# Reading an interface one substitution at a time: a nanobody against an Hpt domain

The target is the Hpt domain-containing protein from Terasakiella pusilla.

Target sequence: MQDDIQNKLALMQQNFRQKLWDVASDLQTWQTADRFDDLLFLTHKYAGSAGTFGLGETSERLKEFELKLKQLPHPVSDEEAIKLYQEASALLGTEQKND

Starting nanobody, numbered sequentially from its first residue: QVQLQESGGGLVQAGGSLTLSCAVSGLTSRGDAVGWFRQAPGKEREFVAAIRRSGDDPYYTDSVKGRFTISRDNAKNTVFLQMNSLKPEDTAVYYCAAEPVFIYSLLEDDEGYDYWGQGTQVTVSS

The predicted pose of the binder on its target:
């Protein structure tokens, strides 16, 4: 019935949110600019995925962050990259209420 | 676009060996990883082994350590799983999975991989 469909969608959103928290934790361990292009990839990917799973605020924050990353001169320093990884981690680890 | 194709499955007697291959196209990121998972009838899919683009420090589930070896030839875009000393409990469909940007905490988790092959059957008879 329709209640089963809504329950499955809520579970899918919660599973996706847990994945974002796992990614957020991993980002806090990144120590060099070697993974800066990986950050850009993840930001783009999760901006799209977050919208699909009903996390619209997270999606919009990630889109804004992606634009910031694309405008930075390259290469970035290790110190600058670490700050960006931590900023992304905070974005992905933030709880977002849908509705 | 990432595409995966497994080969090398089949029927083998206990104690025997098989080599699985995974042809990988479209995976070019420095931070990529490829993993092998398996699913026996009536069981949840489980992690077997994973390897990053660098090839260093491959990861194995405990039940296959010392018997299975994962390796990678980036020039040929192929990942291999050498399976030795096979046991009946190794019988499963084996899946190759890939992630363009790996997350360490998700390397052993099927949710850490966005792209999956179709699977190849390995049957180990006693």
């Amino acid at each position: 019935m329709q209640d089963d469909i809504q329950n499955k969608l809520a579970l899918m959103q919660q599973n996706f949110r847990q994945k974002l928290w796992d990614v957020a934790s991993d980002l806090q361990t990144w120590q060099t600019a070697d993974r800066f292009d990986d950050l850009l990839f993840l930001t783009h990917k999760y901006a799209g995925s977050a919208g699909t799973f009903g996390l619209g605020e997270t999606s919009e924050r990630l889109k804004e962050f992606e634009l910031k990353l694309k405008q930075l001169p390259h290469p970035v320093s290790d110190e600058e990259a670490i700050k960006l990884y931590q900023e992304a981690s905070a974005l992905l680890g933030t709880e977002q209420k849908n509705d | 676009q990432v595409q995966l194709q497994e080969s090398g499955g089949g029927l083998v007697q206990a104690g025997g060996s098989l080599t699985l291959s995974c042809a990988v196209s479209g995976l070019t990121s420095r931070g990529d990883a490829v993993g092998w998972f398996r699913q026996a009838p009536g069981k949840e899919r489980e992690f077997v082994a994973a390897i990053r683009r660098s090839g260093d420090d491959p990861y194995y589930t405990d039940s296959v350590k010392g018997r299975f070896t994962i390796s990678r030839d980036n020039a040929k875009n192929t990942v291999f799983l050498q399976m030795n000393s096979l046991k009946p409990e190794d019988t499963a469909v084996y899946y190759c999975a890939a992630e363009p940007v790996f997350i360490y905490s998700l390397l052993e988790d099927d949710e850490g991989y966005d792209y999956w092959g179709q699977g190849t059957q390995v049957t180990v008879s006693s």

Every structure and every outcome in this talk was computed, not measured at the bench.

## Trial 1: Val101 and Phe102

We began in CDR3, the binder's third variable loop, with histidine in place of Val101 and tryptophan in place of Phe102. Val101 had packed against the target's Asp38, Phe41 and Leu42. Phe102 had packed on the target's Arg35 and hydrogen-bonded to it through its backbone.

Computed binding went down sharply, so the starting design remained the best. The model gave no dependable placement for either new residue, leaving no contacts to read. One plausible reason is that histidine's polar ring suited the greasy surface of Phe41 and Leu42 less well than valine did.

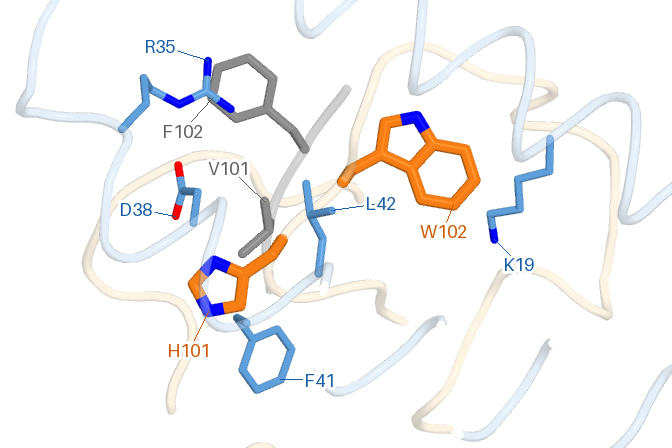
Histidine in place of Val101 and tryptophan in place of Phe102, near the target's Arg35, Asp38, Phe41 and Leu42 (old side chains gray, new ones orange, target residues blue). These views use one predicted model apiece and draw its polar contacts as dashes; a bond that most other predictions lack is treated as absent in the text.

## Trial 2: Ile103 and Tyr104

Next along CDR3 came valine in place of Ile103 and proline in place of Tyr104. Ile103 had packed on the target's Val23 and Asp26, both on a helix, while Tyr104 had made a backbone hydrogen bond to Asp26.

Predicted binding was reduced, and the starting design was kept. The binder shifted in the model. Val103 now packed on the target's Asp22, and Pro104 had only marginal contact with Asp26. Phe102 lost both its contacts with Arg35, and Ser105 lost its backbone bond to Asp26. Proline restricts the backbone and lacks its usual hydrogen, which may have contributed.

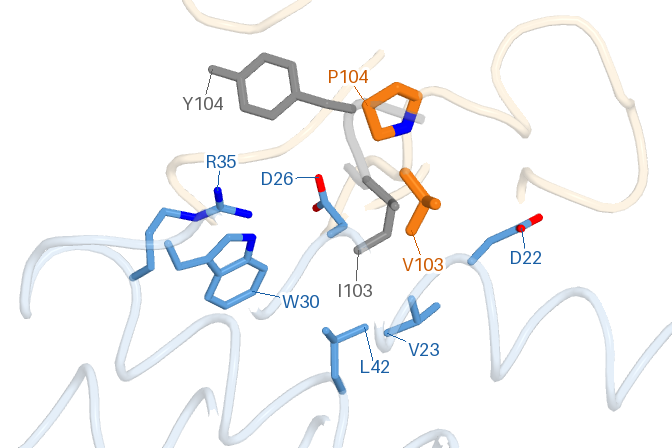
Valine in place of Ile103 and proline in place of Tyr104, near the target's Asp22, Val23 and Asp26.

## Trial 3: Ser29 and Gly31

We moved to CDR1, the first variable loop, for asparagine in place of Ser29 and asparagine in place of Gly31. Ser29 had held no steady contact with the target, and Gly31 had only brushed the target's Arg35 and Asp38.

Computed binding went up, and both substitutions were carried forward in a new best design. Asn29 packed on the target's Phe41. Asn31 packed on Asp38 and hydrogen-bonded to it, while the neighboring Arg30 gained a hydrogen bond to the backbone of the target's Asp34. A likely reason is that asparagine offers a polar side chain where glycine has none.

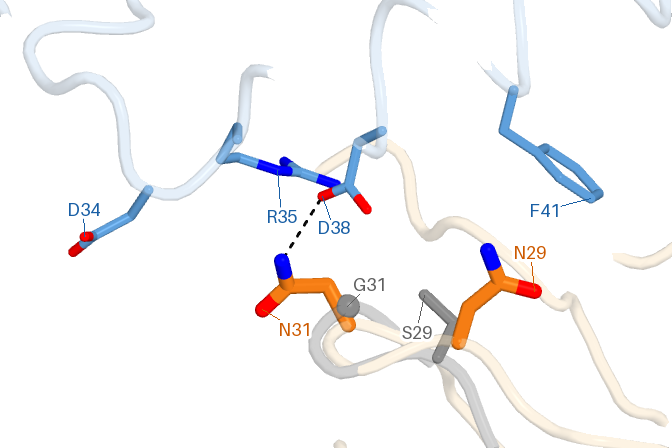
Asparagine in place of Ser29 and of Gly31, near the target's Asp34, Arg35, Asp38 and Phe41.

## Trial 4: Leu106 and Glu111

Back in CDR3, this trial put glutamine in place of Leu106 and leucine in place of Glu111. Leu106 had packed on the target's Asp22, and Glu111 had used its backbone to hydrogen-bond to Lys19.

The result was a large predicted loss, and the best design so far stood. Gln106 did pack on Lys19 and hydrogen-bond to Asp22, but Leu111 was left with little contact with Lys19. The pose also shifted, and the binder's Glu99 lost its salt bridge with the target's Lys45. Losing that attraction between opposite charges probably outweighed the new polar contact.

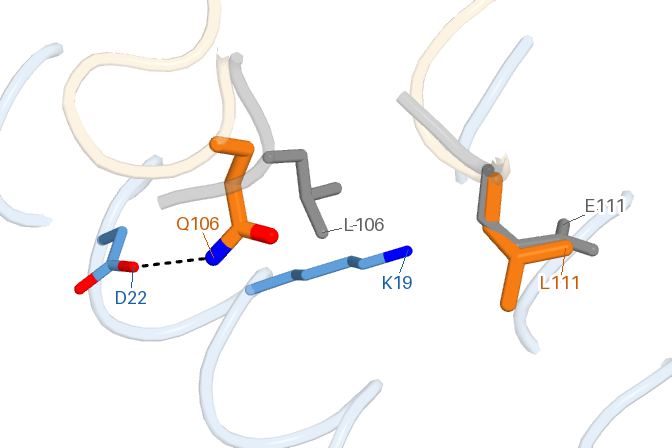
Glutamine in place of Leu106 and leucine in place of Glu111, near the target's Lys19 and Asp22, with the old binder laid onto the new pose.

## Trial 5: Asn31 and Ile103

Here we had one substitution in each loop: tyrosine in place of Asn31 and asparagine in place of Ile103. Asn31 had packed on and hydrogen-bonded to the target's Asp38. Ile103 had packed on Val23 and Asp26.

The variant was expected to be a much weaker binder, and it was set aside. Neither new side chain could be placed with any certainty. Asparagine is more polar than isoleucine, so it was probably a poorer partner for Val23, but the pair cannot be separated.

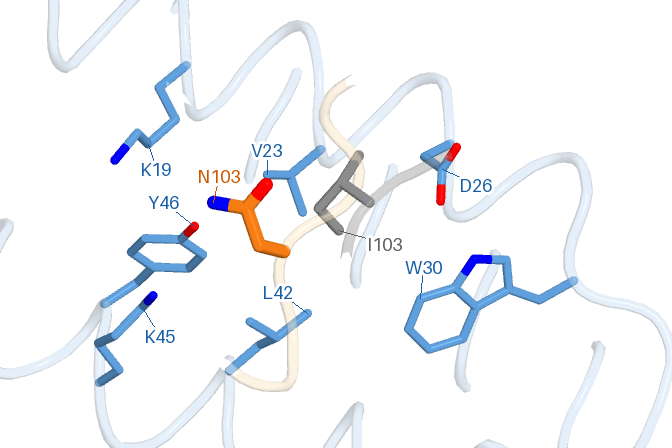
Asparagine in place of Ile103, near the target's Val23, Asp26 and Leu42, with the variant laid onto the earlier design's pose.

## Trial 6: Arg30 and Tyr104

This trial placed isoleucine in place of Arg30 and, once more, proline in place of Tyr104. Arg30 had hydrogen-bonded to the backbone of the target's Asp34, and Tyr104 had made its backbone bond to Asp26.

Predicted binding was reduced, so the best design so far did not change. Ile30 kept only slight contact with Asp34. Pro104 packed on Asp26, without the backbone bond. Isoleucine's side chain cannot hydrogen-bond, which probably explains the loss at Asp34.

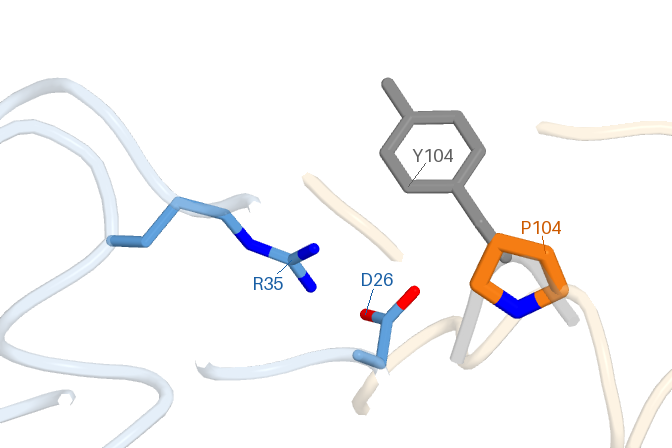
Proline in place of Tyr104, near the target's Asp26 and Arg35.

## Trial 7: Ser105 and Asp114

Two more CDR3 positions were changed, with asparagine in place of Ser105 and asparagine in place of Asp114. Ser105 had hydrogen-bonded to the target's Asp26 through its backbone. Asp114 had formed salt bridges with Lys19 and Lys45.

Computed binding fell a long way, and the best design so far was retained. No trustworthy contacts emerged for either asparagine. At position 114, asparagine is neutral and cannot form a salt bridge with a lysine, which is a reasonable suspect.

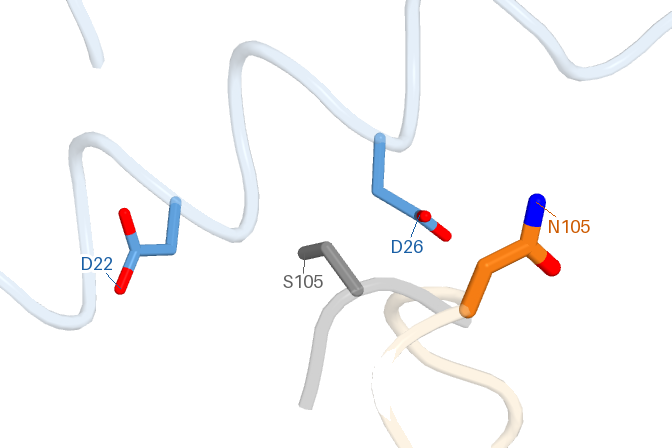
Asparagine in place of Ser105, near the target's Asp22 and Asp26, with the variant laid onto the earlier design's pose.

## Trial 8: Tyr104 and Leu106

Now consider tryptophan in place of Tyr104, whose backbone had bonded to the target's Asp26, and arginine in place of Leu106, which had packed on Asp22.

This was a predicted loss, and the variant was dropped. Trp104 kept the backbone bond to Asp26. Arg106 gained a salt bridge with Asp22 and packed on both Asp22 and Lys19. But arginine and Lys19 are both positively charged, and their repulsion may have offset the gain.

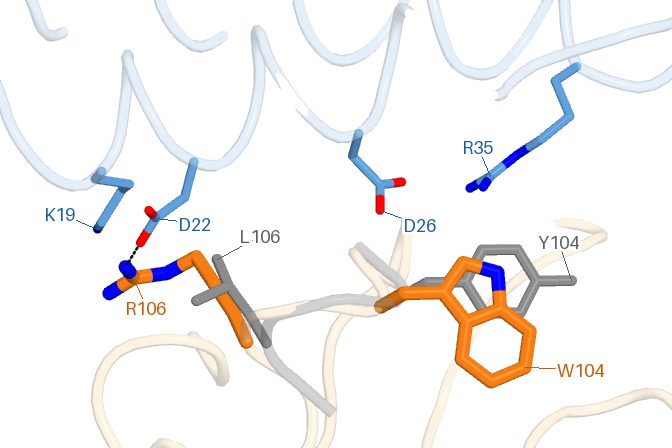
Tryptophan in place of Tyr104 and arginine in place of Leu106, near the target's Lys19, Asp22 and Asp26.

## Trial 9: Val101 and Tyr104

Smaller changes came next: alanine in place of Val101 and phenylalanine in place of Tyr104. Val101 had packed on the target's Asp38, Phe41 and Leu42, and Tyr104 had its backbone bond to Asp26.

The change in size was modest, but the predicted loss was large, and the best design so far held. The model offered no reliable contacts for either residue. Alanine is smaller than valine and probably filled less of the space beside Phe41 and Leu42.

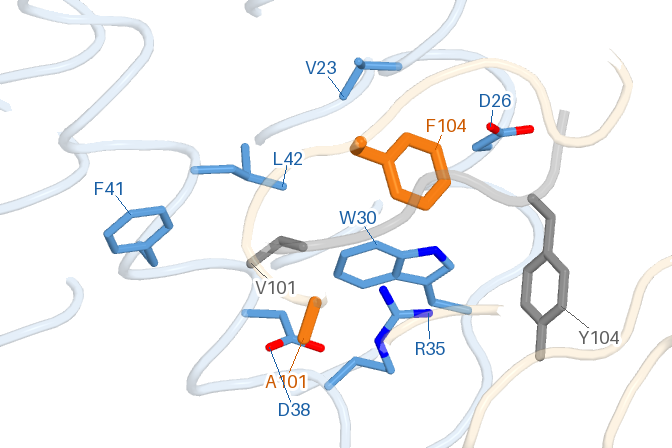
Alanine in place of Val101 and phenylalanine in place of Tyr104, near the target's Asp26, Asp38, Phe41 and Leu42.

## Trial 10: Asn29 and Asn31

Returning to CDR1, we tried aspartate in place of Asn29 and aspartate in place of Asn31. Asn29 had packed on the target's Phe41, and Asn31 had packed on and hydrogen-bonded to Asp38.

The variant was expected to be a weaker binder, so both asparagines stayed. Asp29 found no lasting contact, and Asp31 only grazed Arg35 and Asp38. Arg30 lost its bond to Asp34's backbone but packed on Phe41. In CDR3, Ser105 gained a hydrogen bond to Asp26, and Leu106 packed on Lys19. The likeliest problem was placing negative charge near the target's own Asp38.

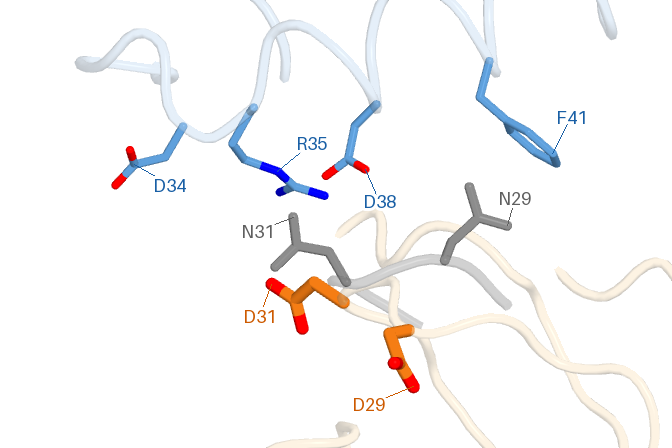
Aspartate in place of Asn29 and of Asn31, near the target's Asp34, Arg35, Asp38 and Phe41.

## Trial 11: Ile103 and Tyr104

This trial paired leucine in place of Ile103 with proline in place of Tyr104. Ile103 had packed on the target's Val23 and Asp26, and Tyr104 had bonded to Asp26 through its backbone.

Predicted binding was essentially unchanged, so the best design so far stayed in place. Leu103 kept both of isoleucine's contacts and added Leu42. Pro104 packed on Asp26 but lost the backbone bond. Ser105 gained a hydrogen bond to Asp26, and Leu106 packed on Lys19. Gains and losses may simply have balanced.

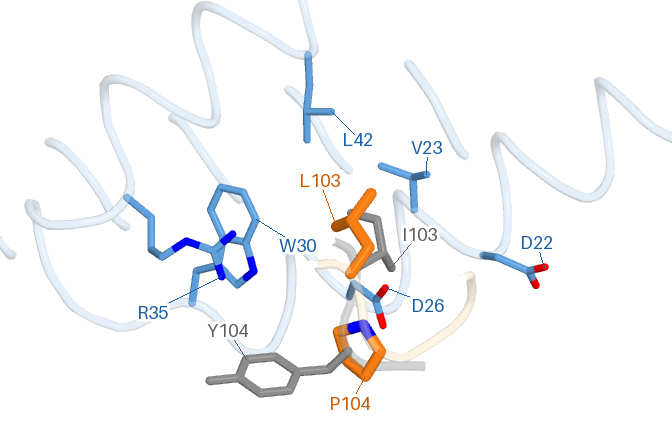
Leucine in place of Ile103 and proline in place of Tyr104, near the target's Val23, Asp26 and Leu42.

## Trial 12: Asn29 and Glu99

Serine in place of Asn29 was combined with alanine in place of Glu99. Asn29 had packed on the target's Phe41, and Glu99, in CDR3, had formed a salt bridge with Lys45.

Computed binding went down, and the variant was not kept. Ser29 hydrogen-bonded to Asp38, but Ala99 had no lasting contact. Elsewhere the contacts were reshuffled: Asp109 gained a salt bridge with Lys19, while Glu111 lost its backbone bond to that lysine. Alanine carries no charge to attract Lys45, which probably mattered.

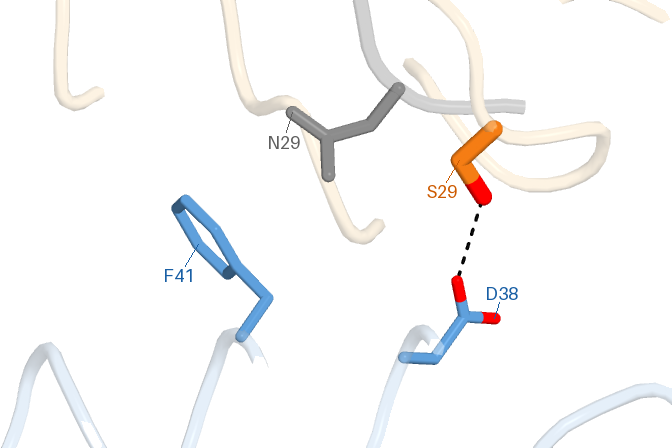
Serine in place of Asn29, near the target's Asp38 and Phe41.

## Trial 13: Ile103 and Ser105

Leucine again took the place of Ile103, this time with asparagine in place of Ser105. Ile103 had packed on the target's Val23 and Asp26, and Ser105 had its backbone bond to Asp26.

Predicted binding was improved, and both substitutions were carried forward in a new best design. Leu103 packed on the same two residues as isoleucine. Asn105 kept the backbone bond, packed on Asp26, and used its side chain to hydrogen-bond to the backbone of Asp22. Leu106 also packed on Lys19. Asparagine's longer polar side chain may have helped, though the trial does not separate it from leucine.

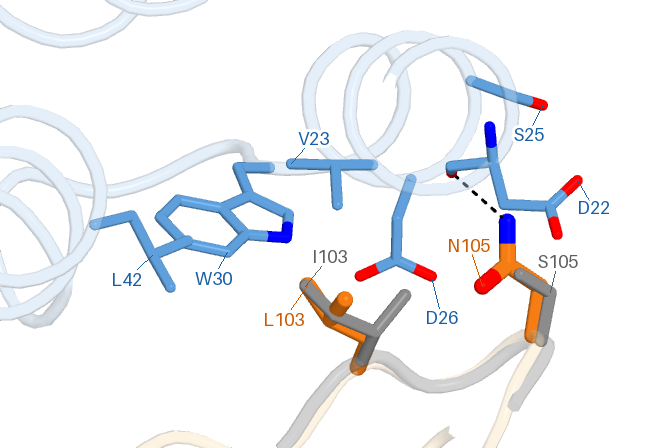
Leucine in place of Ile103 and asparagine in place of Ser105, near the target's Asp22, Val23 and Asp26.

## Trial 14: Pro58 and Tyr104

CDR2, the second variable loop, entered with threonine in place of Pro58, which had no steady target contact. Alongside it came proline in place of Tyr104, whose backbone had bonded to the target's Asp26.

The predicted loss was large, and the best design so far survived. Thr58 made no steady contact either, and Pro104 packed on Asp26 without the backbone bond. Asn29 lost its packing on Phe41, and Phe102 its packing on Arg35. The binder's Arg52 also came close to Arg35, where like charges would repel.

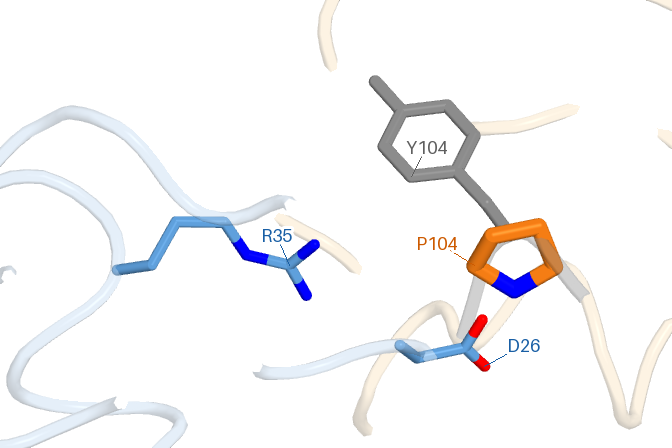
Proline in place of Tyr104, near the target's Asp26 and Arg35.

## Trial 15: Leu106 and Asp114

The substitutions here were phenylalanine in place of Leu106 and tyrosine in place of Asp114. Leu106 had packed on the target's Lys19 and Asp22, and Asp114 had formed a salt bridge with Lys45.

Computed binding dropped steeply, and neither change was kept. The new residues could not be placed with confidence. Tyrosine would not normally carry the negative charge that had drawn Asp114 to Lys45, a likely part of the loss.

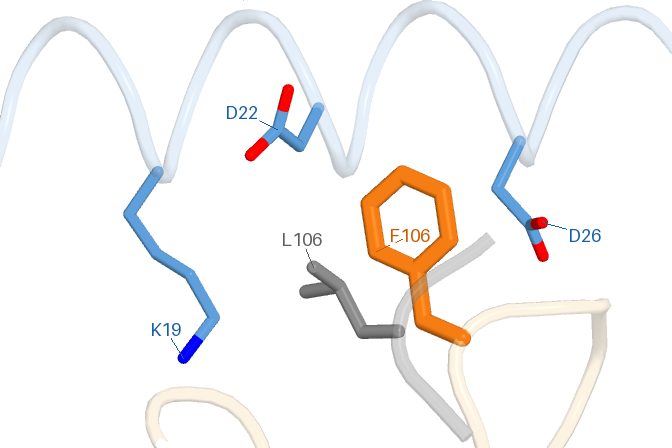
Phenylalanine in place of Leu106, near the target's Lys19, Asp22 and Asp26, with the variant laid onto the earlier design's pose.

## Trial 16: Asn29 and Val101

Methionine in place of Asn29 was joined by leucine in place of Val101. Both old residues had packed on the target's Phe41, and Val101 had also touched Asp38 and Leu42.

This variant was expected to be a much weaker binder, and the best design so far was unchanged. With no dependable contacts for either residue, the model does not explain why. Leucine is bulkier than valine and may have fitted poorly.

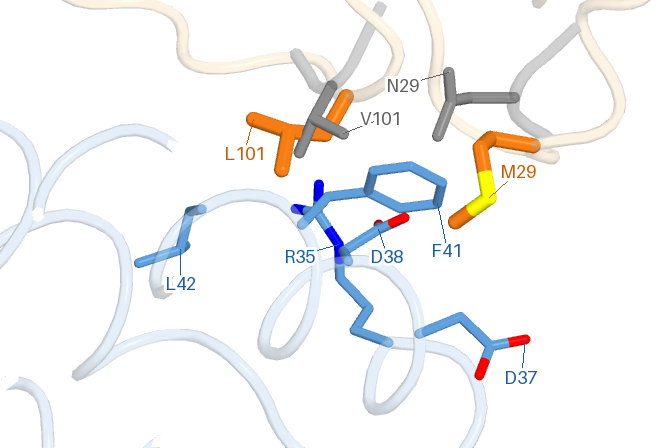
Methionine in place of Asn29 and leucine in place of Val101, near the target's Asp38, Phe41 and Leu42.

## Trial 17: Asn31 and Phe102

We then had aspartate in place of Asn31 and leucine in place of Phe102. Asn31 had packed on and hydrogen-bonded to the target's Asp38. Phe102 had packed on Arg35 and bonded to it through its backbone.

Predicted binding was greatly reduced, and the variant was discarded. Again, neither placement could be trusted. Negative charge at position 31 would face repulsion from Asp38, though the change at Phe102 may have contributed too.

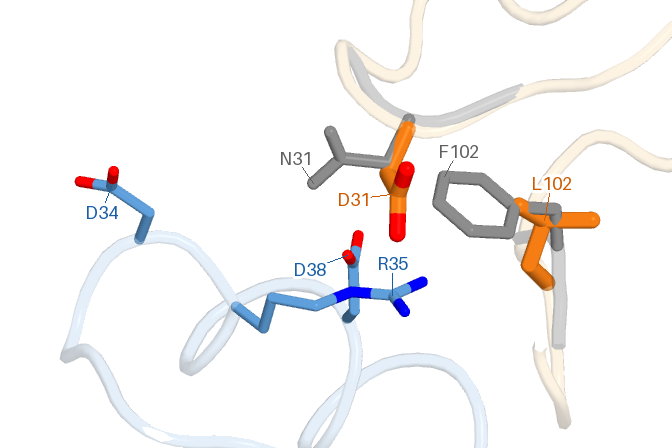
Aspartate in place of Asn31 and leucine in place of Phe102, near the target's Asp34, Arg35 and Asp38, with the variant laid onto the earlier design's pose.

## Trial 18: Pro100 and Tyr104

This trial set leucine in place of Pro100, which had packed on the target's Phe41, and aspartate in place of Tyr104, whose backbone had bonded to Asp26.

The outcome was a large predicted loss, and the best design so far kept its place. No reliable contacts were modelled for either residue. Aspartate at 104 would bring negative charge toward the target's Asp26, a plausible source of repulsion.

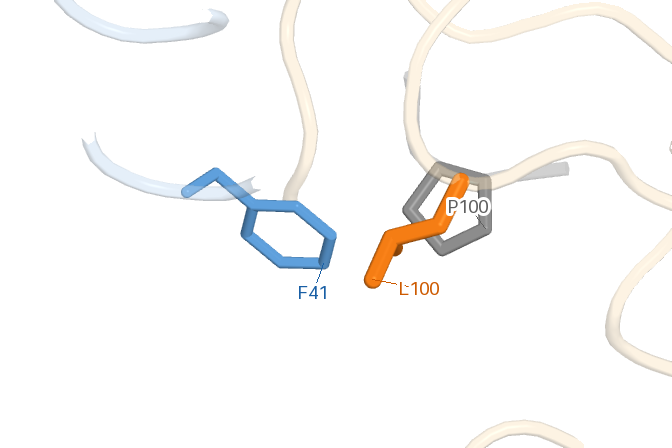
Leucine in place of Pro100, near the target's Phe41, with the variant laid onto the earlier design's pose.

## The best design overall

The best design was the one from trial 13, carrying Asn29, Asn31, Leu103 and Asn105. It is expected to be a far stronger binder than the starting nanobody, and its interface was modelled with confidence.

Best design: QVQLQESGGGLVQAGGSLTLSCAVSGLTNRNDAVGWFRQAPGKEREFVAAIRRSGDDPYYTDSVKGRFTISRDNAKNTVFLQMNSLKPEDTAVYYCAAEPVFLYNLLEDDEGYDYWGQGTQVTVSS

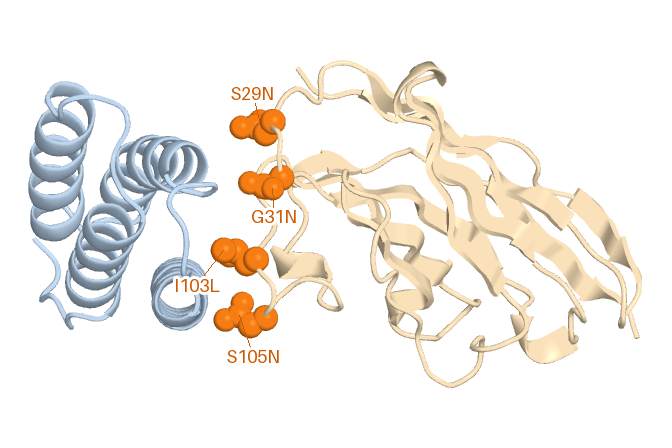
The whole final complex, with the target in pale blue, the binder in pale orange, and the side chains that differ from the start as orange spheres.

## What this target wants from a binder

The predictions favor a CDR3 that carries most of the interface, supported by CDR1. Most substitutions were tested in pairs, so these lessons are tentative.

Near the target's Phe41 and Leu42, they favor Val101 as it is: histidine, alanine and leucine all appeared in variants with large predicted losses. Pro100 also packs on Phe41, and Phe102 covers Arg35. At position 103, facing Val23 and Asp26, leucine appeared in the best design, whereas valine and asparagine appeared only in losing variants.

Near Lys19 and Lys45, the predictions favor keeping acids at Glu99 and Asp114. Near Asp38, they favor a neutral polar residue, asparagine, at position 31, and advise against aspartate there. Asn29 adds packing on Phe41.

Around Asp22 and Asp26, Asn105 and the backbone of residue 104 supply hydrogen bonds. Proline at 104 never came with a predicted gain, though alongside Leu103 in trial 11 it came without a loss. Leu106 is best left alone on present evidence: even arginine, with its new salt bridge, belonged to a weaker predicted binder. A single attractive new contact, then, is not enough if the rest of the interface pays for it.